The target is the plasmid maintenance system antidote protein, possibly just one domain of it.

Target sequence: MYVKIGDEIAFHPGECLEEFVESCRMTPYQLASKIGMDVDYVQGLIDGSQSVTKEFAKTMADHYGFADDGQFWLNLQETFDKKVGDRDV

Starting nanobody, numbered sequentially along the chain: QVKLQESGGGLVQPGESLTLSCAVSVRLNSDVSVGWYRQAPGKQREMVASILRFGLRAYLDSVKGRFTVSRDNTKNTVKLQMNSLKPEDTAIYYCNALVRRGGGRYDYWGQGTQVTVSS

Folding the sequences together gives this model.
Amino acid sequence: MYVKIGDEIAFHPGECLEEFVESCRMTPYQLASKIGMDVDYVQGLIDGSQSVTKEFAKTMADHYGFADDGQFWLNLQETFDKKVGDRDV
Amino acid sequence: QVKLQESGGGLVQPGESLTLSCAVSVRLNSDVSVGWYRQAPGKQREMVASILRFGLRAYLDSVKGRFTVSRDNTKNTVKLQMNSLKPEDTAIYYCNALVRRGGGRYDYWGQGTQVTVSS
Repeated sequence: MYVKIGDEIAFHPGECLEEFVESCRMTPYQLASKIGMDVDYVQGLIDGSQSVTKEFAKTMADHYGFADDGQFWLNLQETFDKKVGDRDV
Repeated sequence: QVKLQESGGGLVQPGESLTLSCAVSVRLNSDVSVGWYRQAPGKQREMVASILRFGLRAYLDSVKGRFTVSRDNTKNTVKLQMNSLKPEDTAIYYCNALVRRGGGRYDYWGQGTQVTVSS
């Protein structure tokens, strides 16, 4: 999911998660099962209705070797929130 | 036209290392996902290591901690450092680039390079 803000685009972290599951040839359900997280939460991340949590970031890092306990995911969420939050004001 | 060419494959003994390299004819930037896939005889092609959009690195569980993917955008190259090689790593290794433009996805594949780890 992404949001247009003027000429800029704010990408929800779910865009990156969707690419990840696709490159691994998995469904969101299979990912959720593999990492032991709620399927509704994982699907919500992909469709943009849920936000990255520290639990998700850490769990992904533990399973797939992302550096810094998955800080990459948290940074994507922070960037999205800032862009959308600026628009809401 | 995006062209990819792999190099660095070969025959090695278990426990040895290899570095695969992929020359890419399109500028590598954050909008291009690149990675390495492999296919062993009688098996489906599987993702080994990828650098996805926004710099996300992903690894197949069985290679995590042994393989490292990297990219050099100034040289338009993608590399796979393979350490502690095992016979089960024997496969043809393919470089891949995925370019997303608006609503379109464009996959580009190299010809592959053979990696054989003797048993």

All structures and binding effects here are computed predictions, not measurements.

In this model, L52F, in the binder's CDR2, appears to leave the nanobody worse at binding the target. The replacement trades leucine for a larger, aromatic side chain. Neither the starting design nor the mutant settles into a reliable pose, so there are no contacts to explain the drop.

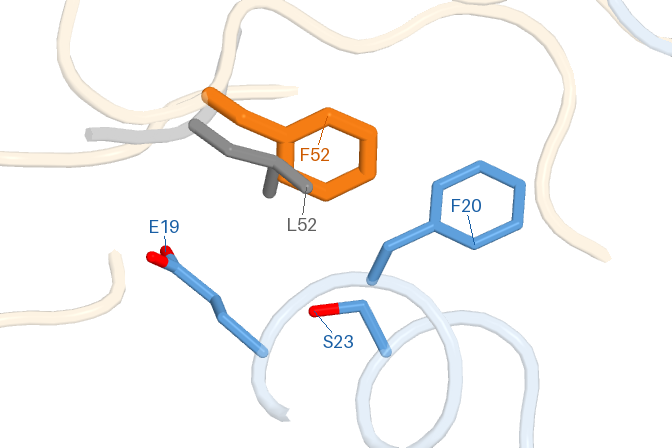
L52F beside target E19, F20 and S23, with the old side chain in gray, the new one in orange and the target's residues in blue. Dashes in these pictures mark polar contacts in a single prediction; the discussion ignores those that don't recur across predictions.

Binding is next evaluated for S33K, in CDR1, which is predicted to hurt it. A small hydroxyl side chain gives way to a long, positively charged one. The placement on the target is uncertain both before and after, so the cause stays open.

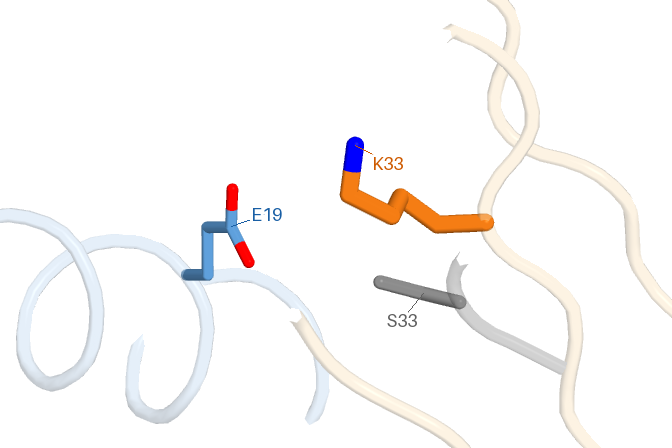
S33K, shown with target E19.

Checked in silico, L52M looks like a downgrade. Methionine is hydrophobic like leucine, but unbranched and more flexible. Again the model offers no trustworthy pose to interpret, and the starting sequence remains the best design so far.

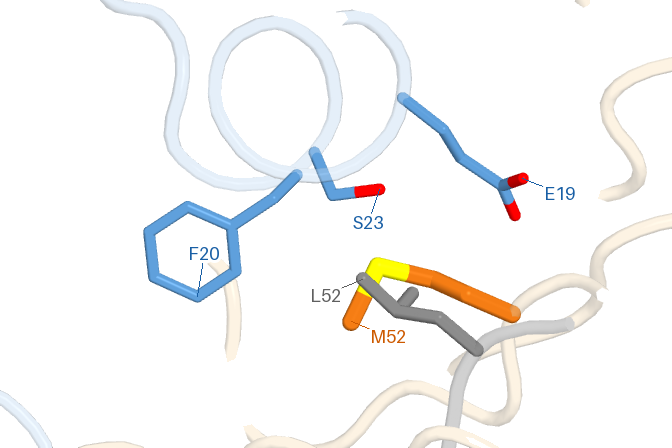
L52M, shown with target E19, F20 and S23.

In the model, R53L, in CDR2, appears to make the nanobody better at binding. A well-defined pose now emerges, with the new leucine resting against target F11, E15 and C16 and its backbone hydrogen bonding to target E19. An aromatic ring and a cysteine make a largely nonpolar surface, which plausibly suits a compact hydrophobic side chain better than a long, charged one. This mutant becomes the best design so far.

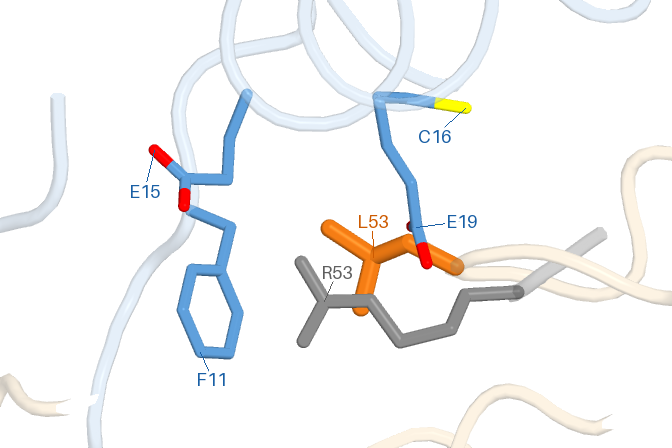
R53L, shown with target F11, E15, C16 and E19.

Evaluating L98R, in CDR3, gives a predicted gain in binding. The leucine only grazes target E19, whereas the arginine forms a salt bridge with it. The likely benefit is that a positive charge now meets a carboxylate to which leucine has little to offer. L98R is carried forward alongside R53L.

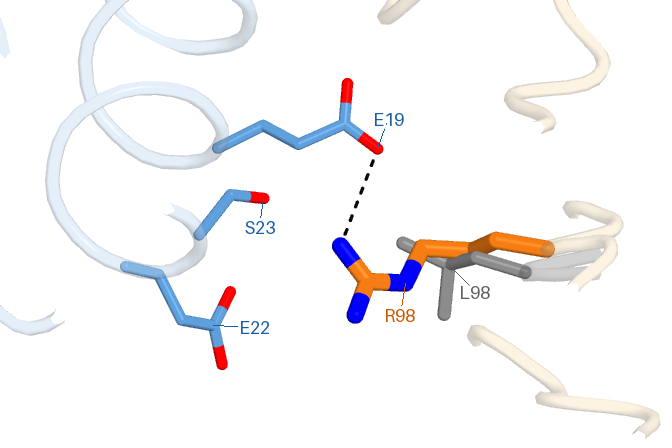
L98R, shown with target E19, E22 and S23.

An in silico check of L56V, in CDR2, points to a downgrade. The binder's L56 nestles among target C16, F20, F66, F72 and W73, and the shorter valine reaches only F72.

The rest of the interface shifts too. Binder Q44 and R45 lose their hydrogen bonds to target R25, and binder L52 comes away from target F20. CDR3 picks up contacts with target Y2 and E18, but these apparently cannot make up for an underfilled aromatic pocket. Leucine stays.

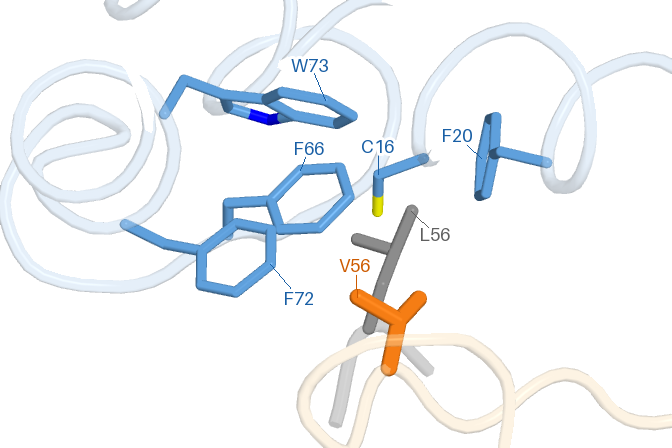
L56V, shown with target C16, F20, F66, F72 and W73.

In this model, L52N appears to leave the nanobody far worse at binding. In the best design so far, L52 lies against target E19, F20 and S23, and with asparagine the pose becomes unreliable. The two side chains are similar in size, so the probable trouble is a polar amide where a hydrocarbon covered the F20 ring. Hydrophobicity cannot be the whole story, though, since phenylalanine and methionine also fare worse in the starting design.

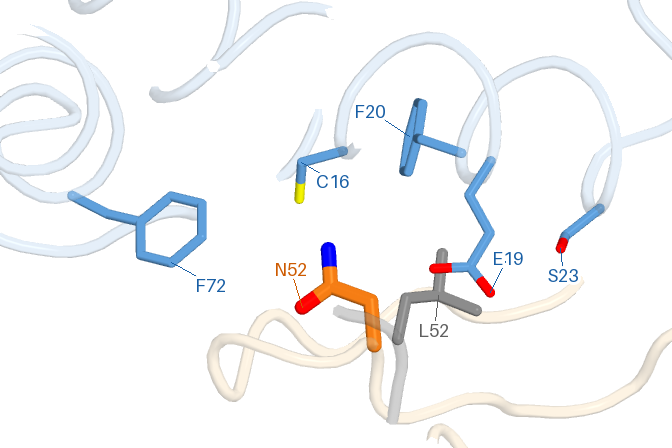
L52N laid onto the earlier design's pose, with target C16, E19, F20, S23 and F72.

When F54V, in CDR2, is evaluated, predicted binding falls. The binder's phenylalanine touches target F11, F72 and L76. Valine keeps F72 and L76 but loses F11, and the backbone hydrogen bond from binder R45 to target R25 also goes. It seems to take a ring's reach to span this hydrophobic patch, and the replacement is dropped.

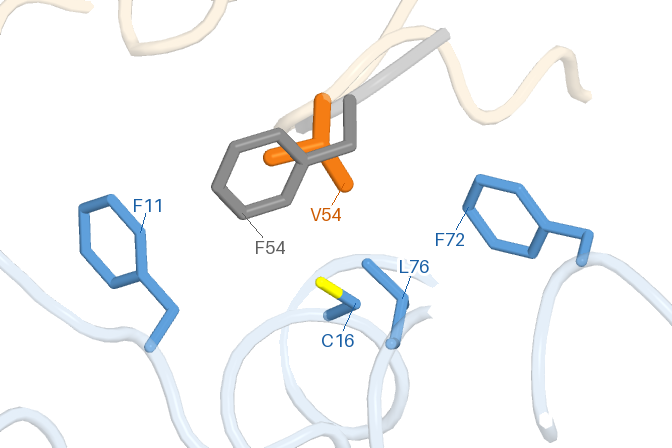
F54V, shown with target F11, C16, F72 and L76.

Checked in silico, R98Y looks like a major downgrade. The arginine's salt bridge with target E19 disappears, and tyrosine hardly meets that residue. Meanwhile, binder R105 switches its salt bridge from target E22 to E15. Tyrosine and the original leucine both lack a charge and both engage E19 poorly, which suggests that charge is what makes R98 useful.

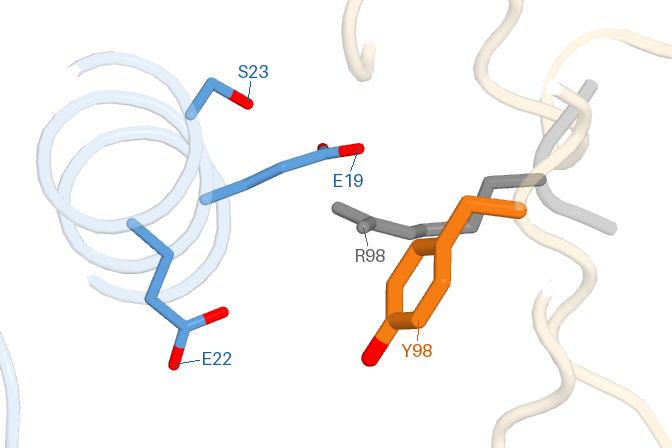
R98Y, shown with target E19, E22 and S23.

In the model, S33V appears to weaken binding sharply. The binder's S33 hydrogen bonds to target E19, while the mutant has no dependable pose. Valine removes the hydroxyl and adds nonpolar bulk next to a carboxylate, and either change could be responsible.

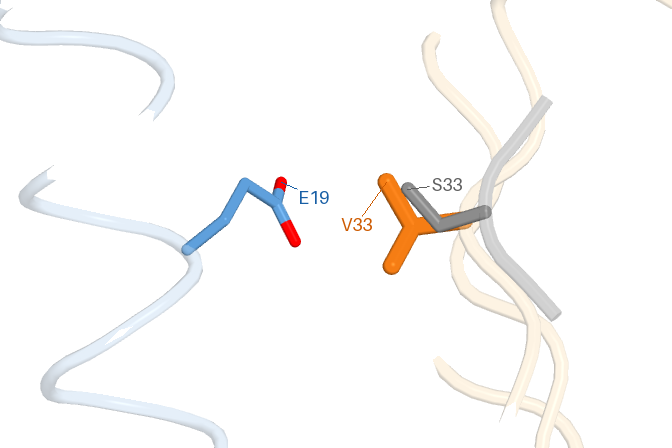
S33V, shown with target E19.

Binding is evaluated for L52V, which is predicted to hurt it badly. Leucine's contacts with target E19, F20 and S23 give way to an uncertain placement. Valine is still hydrophobic, but it is shorter and branches closer to the backbone. Taken with the phenylalanine, methionine and asparagine mutants, this suggests that the site depends on leucine's particular shape as well as its greasiness.

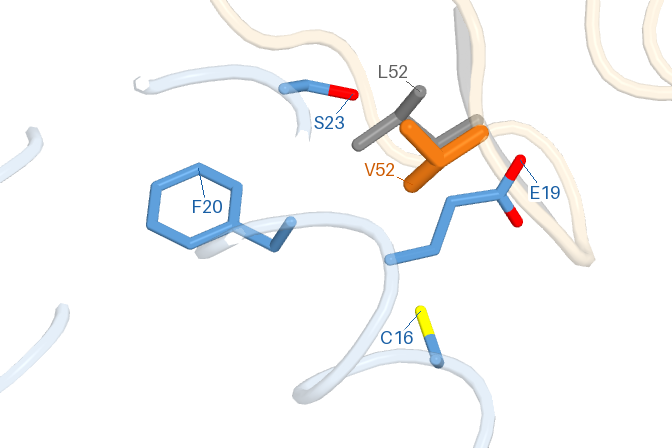
L52V, shown with target C16, E19, F20 and S23.

Tested in silico, S33Y looks like a steep step down. Serine's hydrogen bond to target E19 is again at stake, and again the model cannot place the mutant with confidence. Tyrosine has a hydroxyl, but carries it at the far end of a large ring. Lysine, valine and tyrosine are all bigger than serine and all do worse, so the position probably calls for a small hydrogen bond donor.

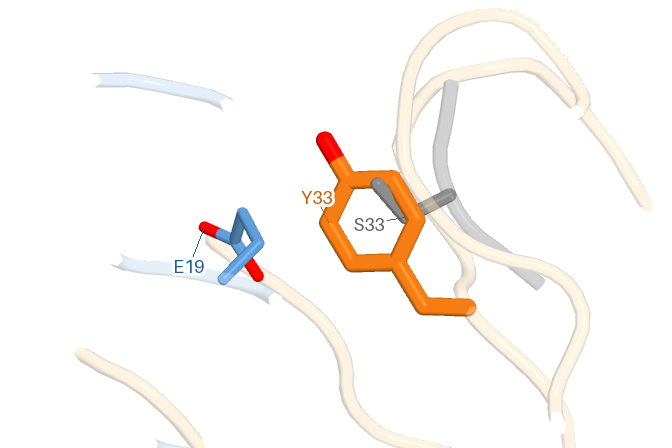
S33Y, shown with target E19.

In this model, F54Y appears to leave the nanobody better at binding. The ring keeps its contacts with target F11, F72 and L76 and now touches C16 as well, while the side chain gains a hydrogen bond to the backbone of target F11. Unlike valine, tyrosine preserves the aromatic surface, and its hydroxyl seems well placed to add a polar anchor. F54Y joins R53L and L98R in the best design so far.

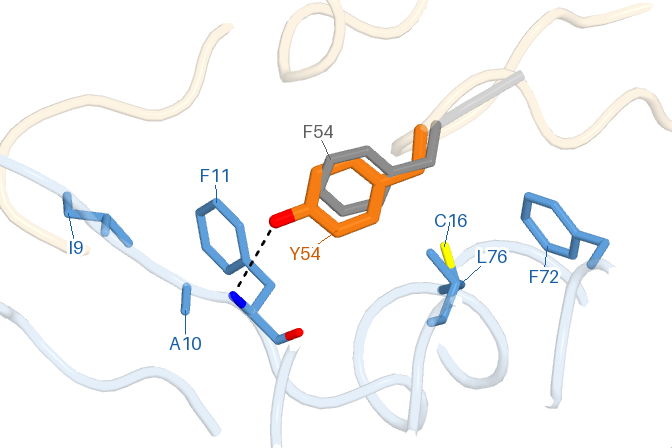
F54Y, shown with target I9, A10, F11, C16, F72 and L76.

Evaluating L53Q gives a large predicted loss of binding. Glutamine keeps the backbone hydrogen bond to target E19, adds a further hydrogen bond and some packing there, and still touches C16. However, it gives up leucine's contacts with target F11 and E15.

The effects spread to other binder residues. Y54 loses both its packing and its hydrogen bond with target F11, and R100 loses its salt bridge with target E19, although R105 gains one with E15. The new polar contacts appear to be a poor trade for the hold on F11.

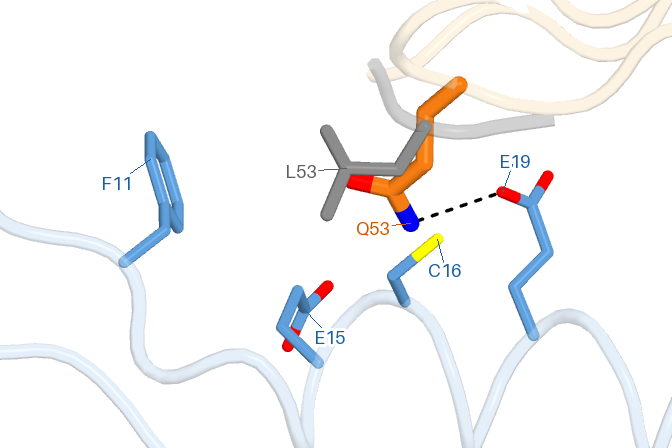
L53Q, shown with target F11, E15, C16 and E19.

Checked in silico, L53D looks like a severe downgrade. Where leucine sits against target F11, E15 and C16, aspartate leaves the pose unresolved. It would put a negative charge near target E15 and E19 while removing hydrophobic surface. Arginine, glutamine and aspartate all trail leucine, so the simplest reading is that this position prefers a nonpolar side chain despite its acidic neighbors.

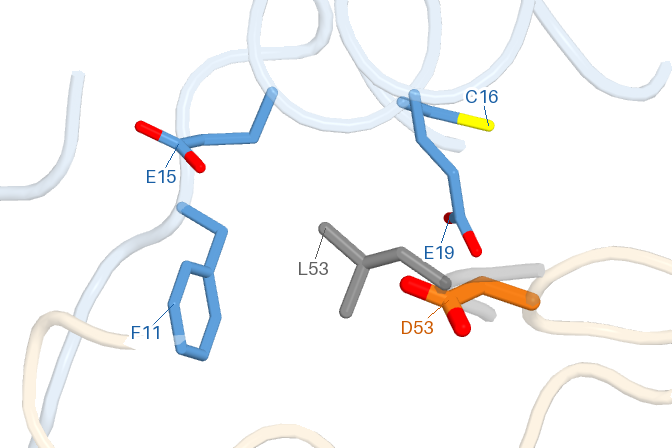
L53D, shown with target F11, E15, C16 and E19.

In the model, R105K, in CDR3, appears to make binding much worse. The arginine forms a salt bridge with target E22. Lysine pairs with target E15 and E18 instead, and binder R98 picks up E22. With so much charge pairing still present, the contacts do not readily explain the size of the drop. Arginine's longer reach and broad, flat tip may matter, and it is retained.

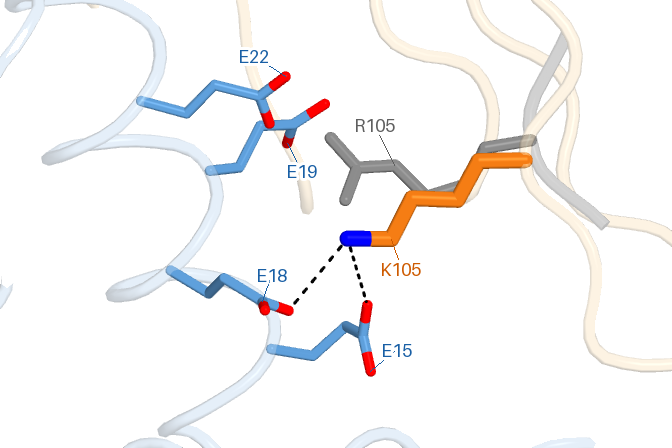
R105K, shown with target E15, E18, E19 and E22.

Binding is evaluated for D31N, in CDR1, which is predicted neither to help nor to hurt. The aspartate just brushes target F11, and the asparagine rests against it more fully. Losing the charge and gaining this contact make no clear difference, which suggests a peripheral position. The best design so far keeps D31.

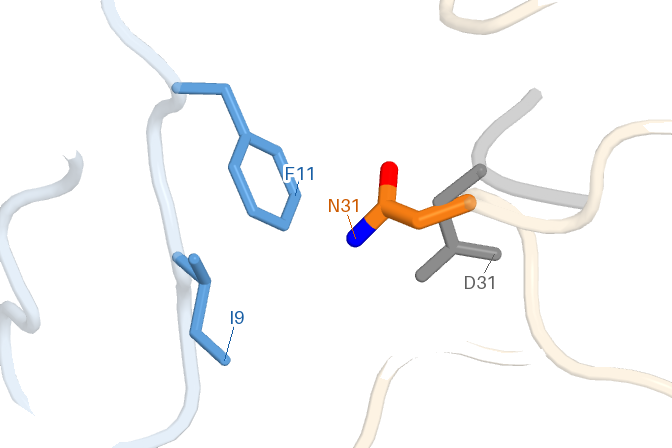
D31N, shown with target I9 and F11.

An in silico check of R100H, in CDR3, points to an upgrade. The arginine lies against target F11 and forms a salt bridge with target E19. Histidine keeps the F11 contact, and both packs against E19 and hydrogen bonds to it. A compact ring with polar nitrogens may fit well between an aromatic residue and a carboxylate. With binder R98 already pairing with E19, another positive charge may also be unnecessary. R100H is carried forward.

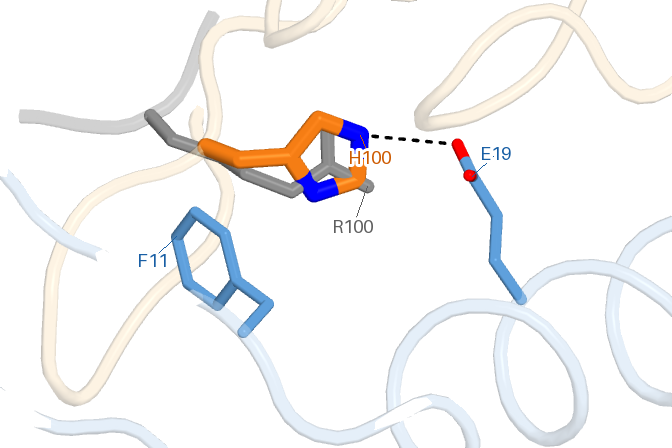
R100H, shown with target F11 and E19.

In this model, R105A appears to leave the nanobody far worse at binding. In the best design so far, R105 leans on target E19 and forms a salt bridge with E22, whereas alanine makes no lasting contact with the target. Binder R98 picks up E22, but binder L53 loses its packing on target F11, and binder H100 its packing on E19. Since lysine also does poorly, arginine's shape, along with its charge, probably helps to hold this part of the interface in place.

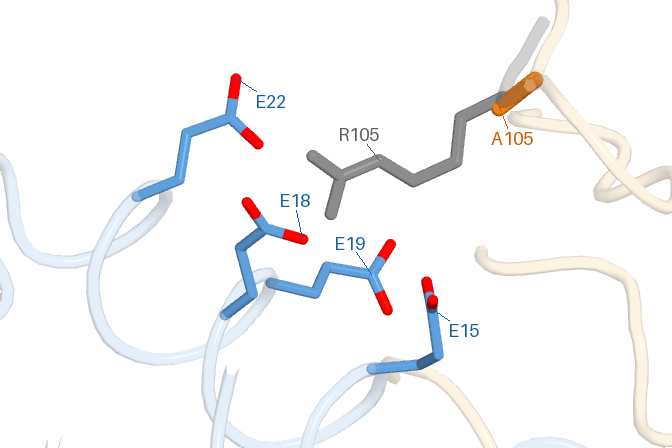
R105A, shown with target E15, E18, E19 and E22.

The best design overall is R53L+F54Y+L98R+R100H. It is predicted to bind far better than the starting nanobody, and the model places it on the target with confidence.

Final sequence: QVKLQESGGGLVQPGESLTLSCAVSVRLNSDVSVGWYRQAPGKQREMVASILLYGLRAYLDSVKGRFTVSRDNTKNTVKLQMNSLKPEDTAIYYCNARVHRGGGRYDYWGQGTQVTVSS

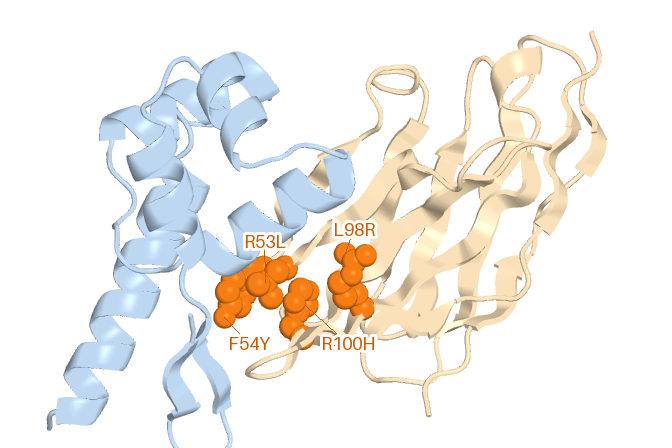
The final complex, with the target in pale blue, the binder in pale orange and the side chains that differ from the start as orange spheres.

The predictions favor a binder that covers the target's hydrophobic patch with a closely fitted CDR2. That means leucine at 52 against target F20, leucine at 53 against F11 and C16, and leucine at 56 among C16, F20, F66, F72 and W73. Position 54 does best with tyrosine, which spans target F11, F72 and L76 and hydrogen bonds to the F11 backbone. Binder M47 and A58 add packing on target S23 and F20, and the backbone of binder R45 bonds to target R25, though none of these positions is tested by replacement.

Beside that patch, the predictions favor specific partners for the target's glutamates. Target E19 is the hub, met by a small serine at binder position 33, an arginine at 98, a histidine at 100 and the backbone at 53. Target E22 pairs best with an arginine at 105.

The changes to avoid, by these predictions, are shortening the hydrophobic side chains at 52, 54 or 56, putting polar or charged ones at 52 or 53, enlarging 33, and giving up the arginine at 98 or 105. Even conservative replacements, such as leucine to valine or arginine to lysine, are expected to cost binding at these closely fitted sites.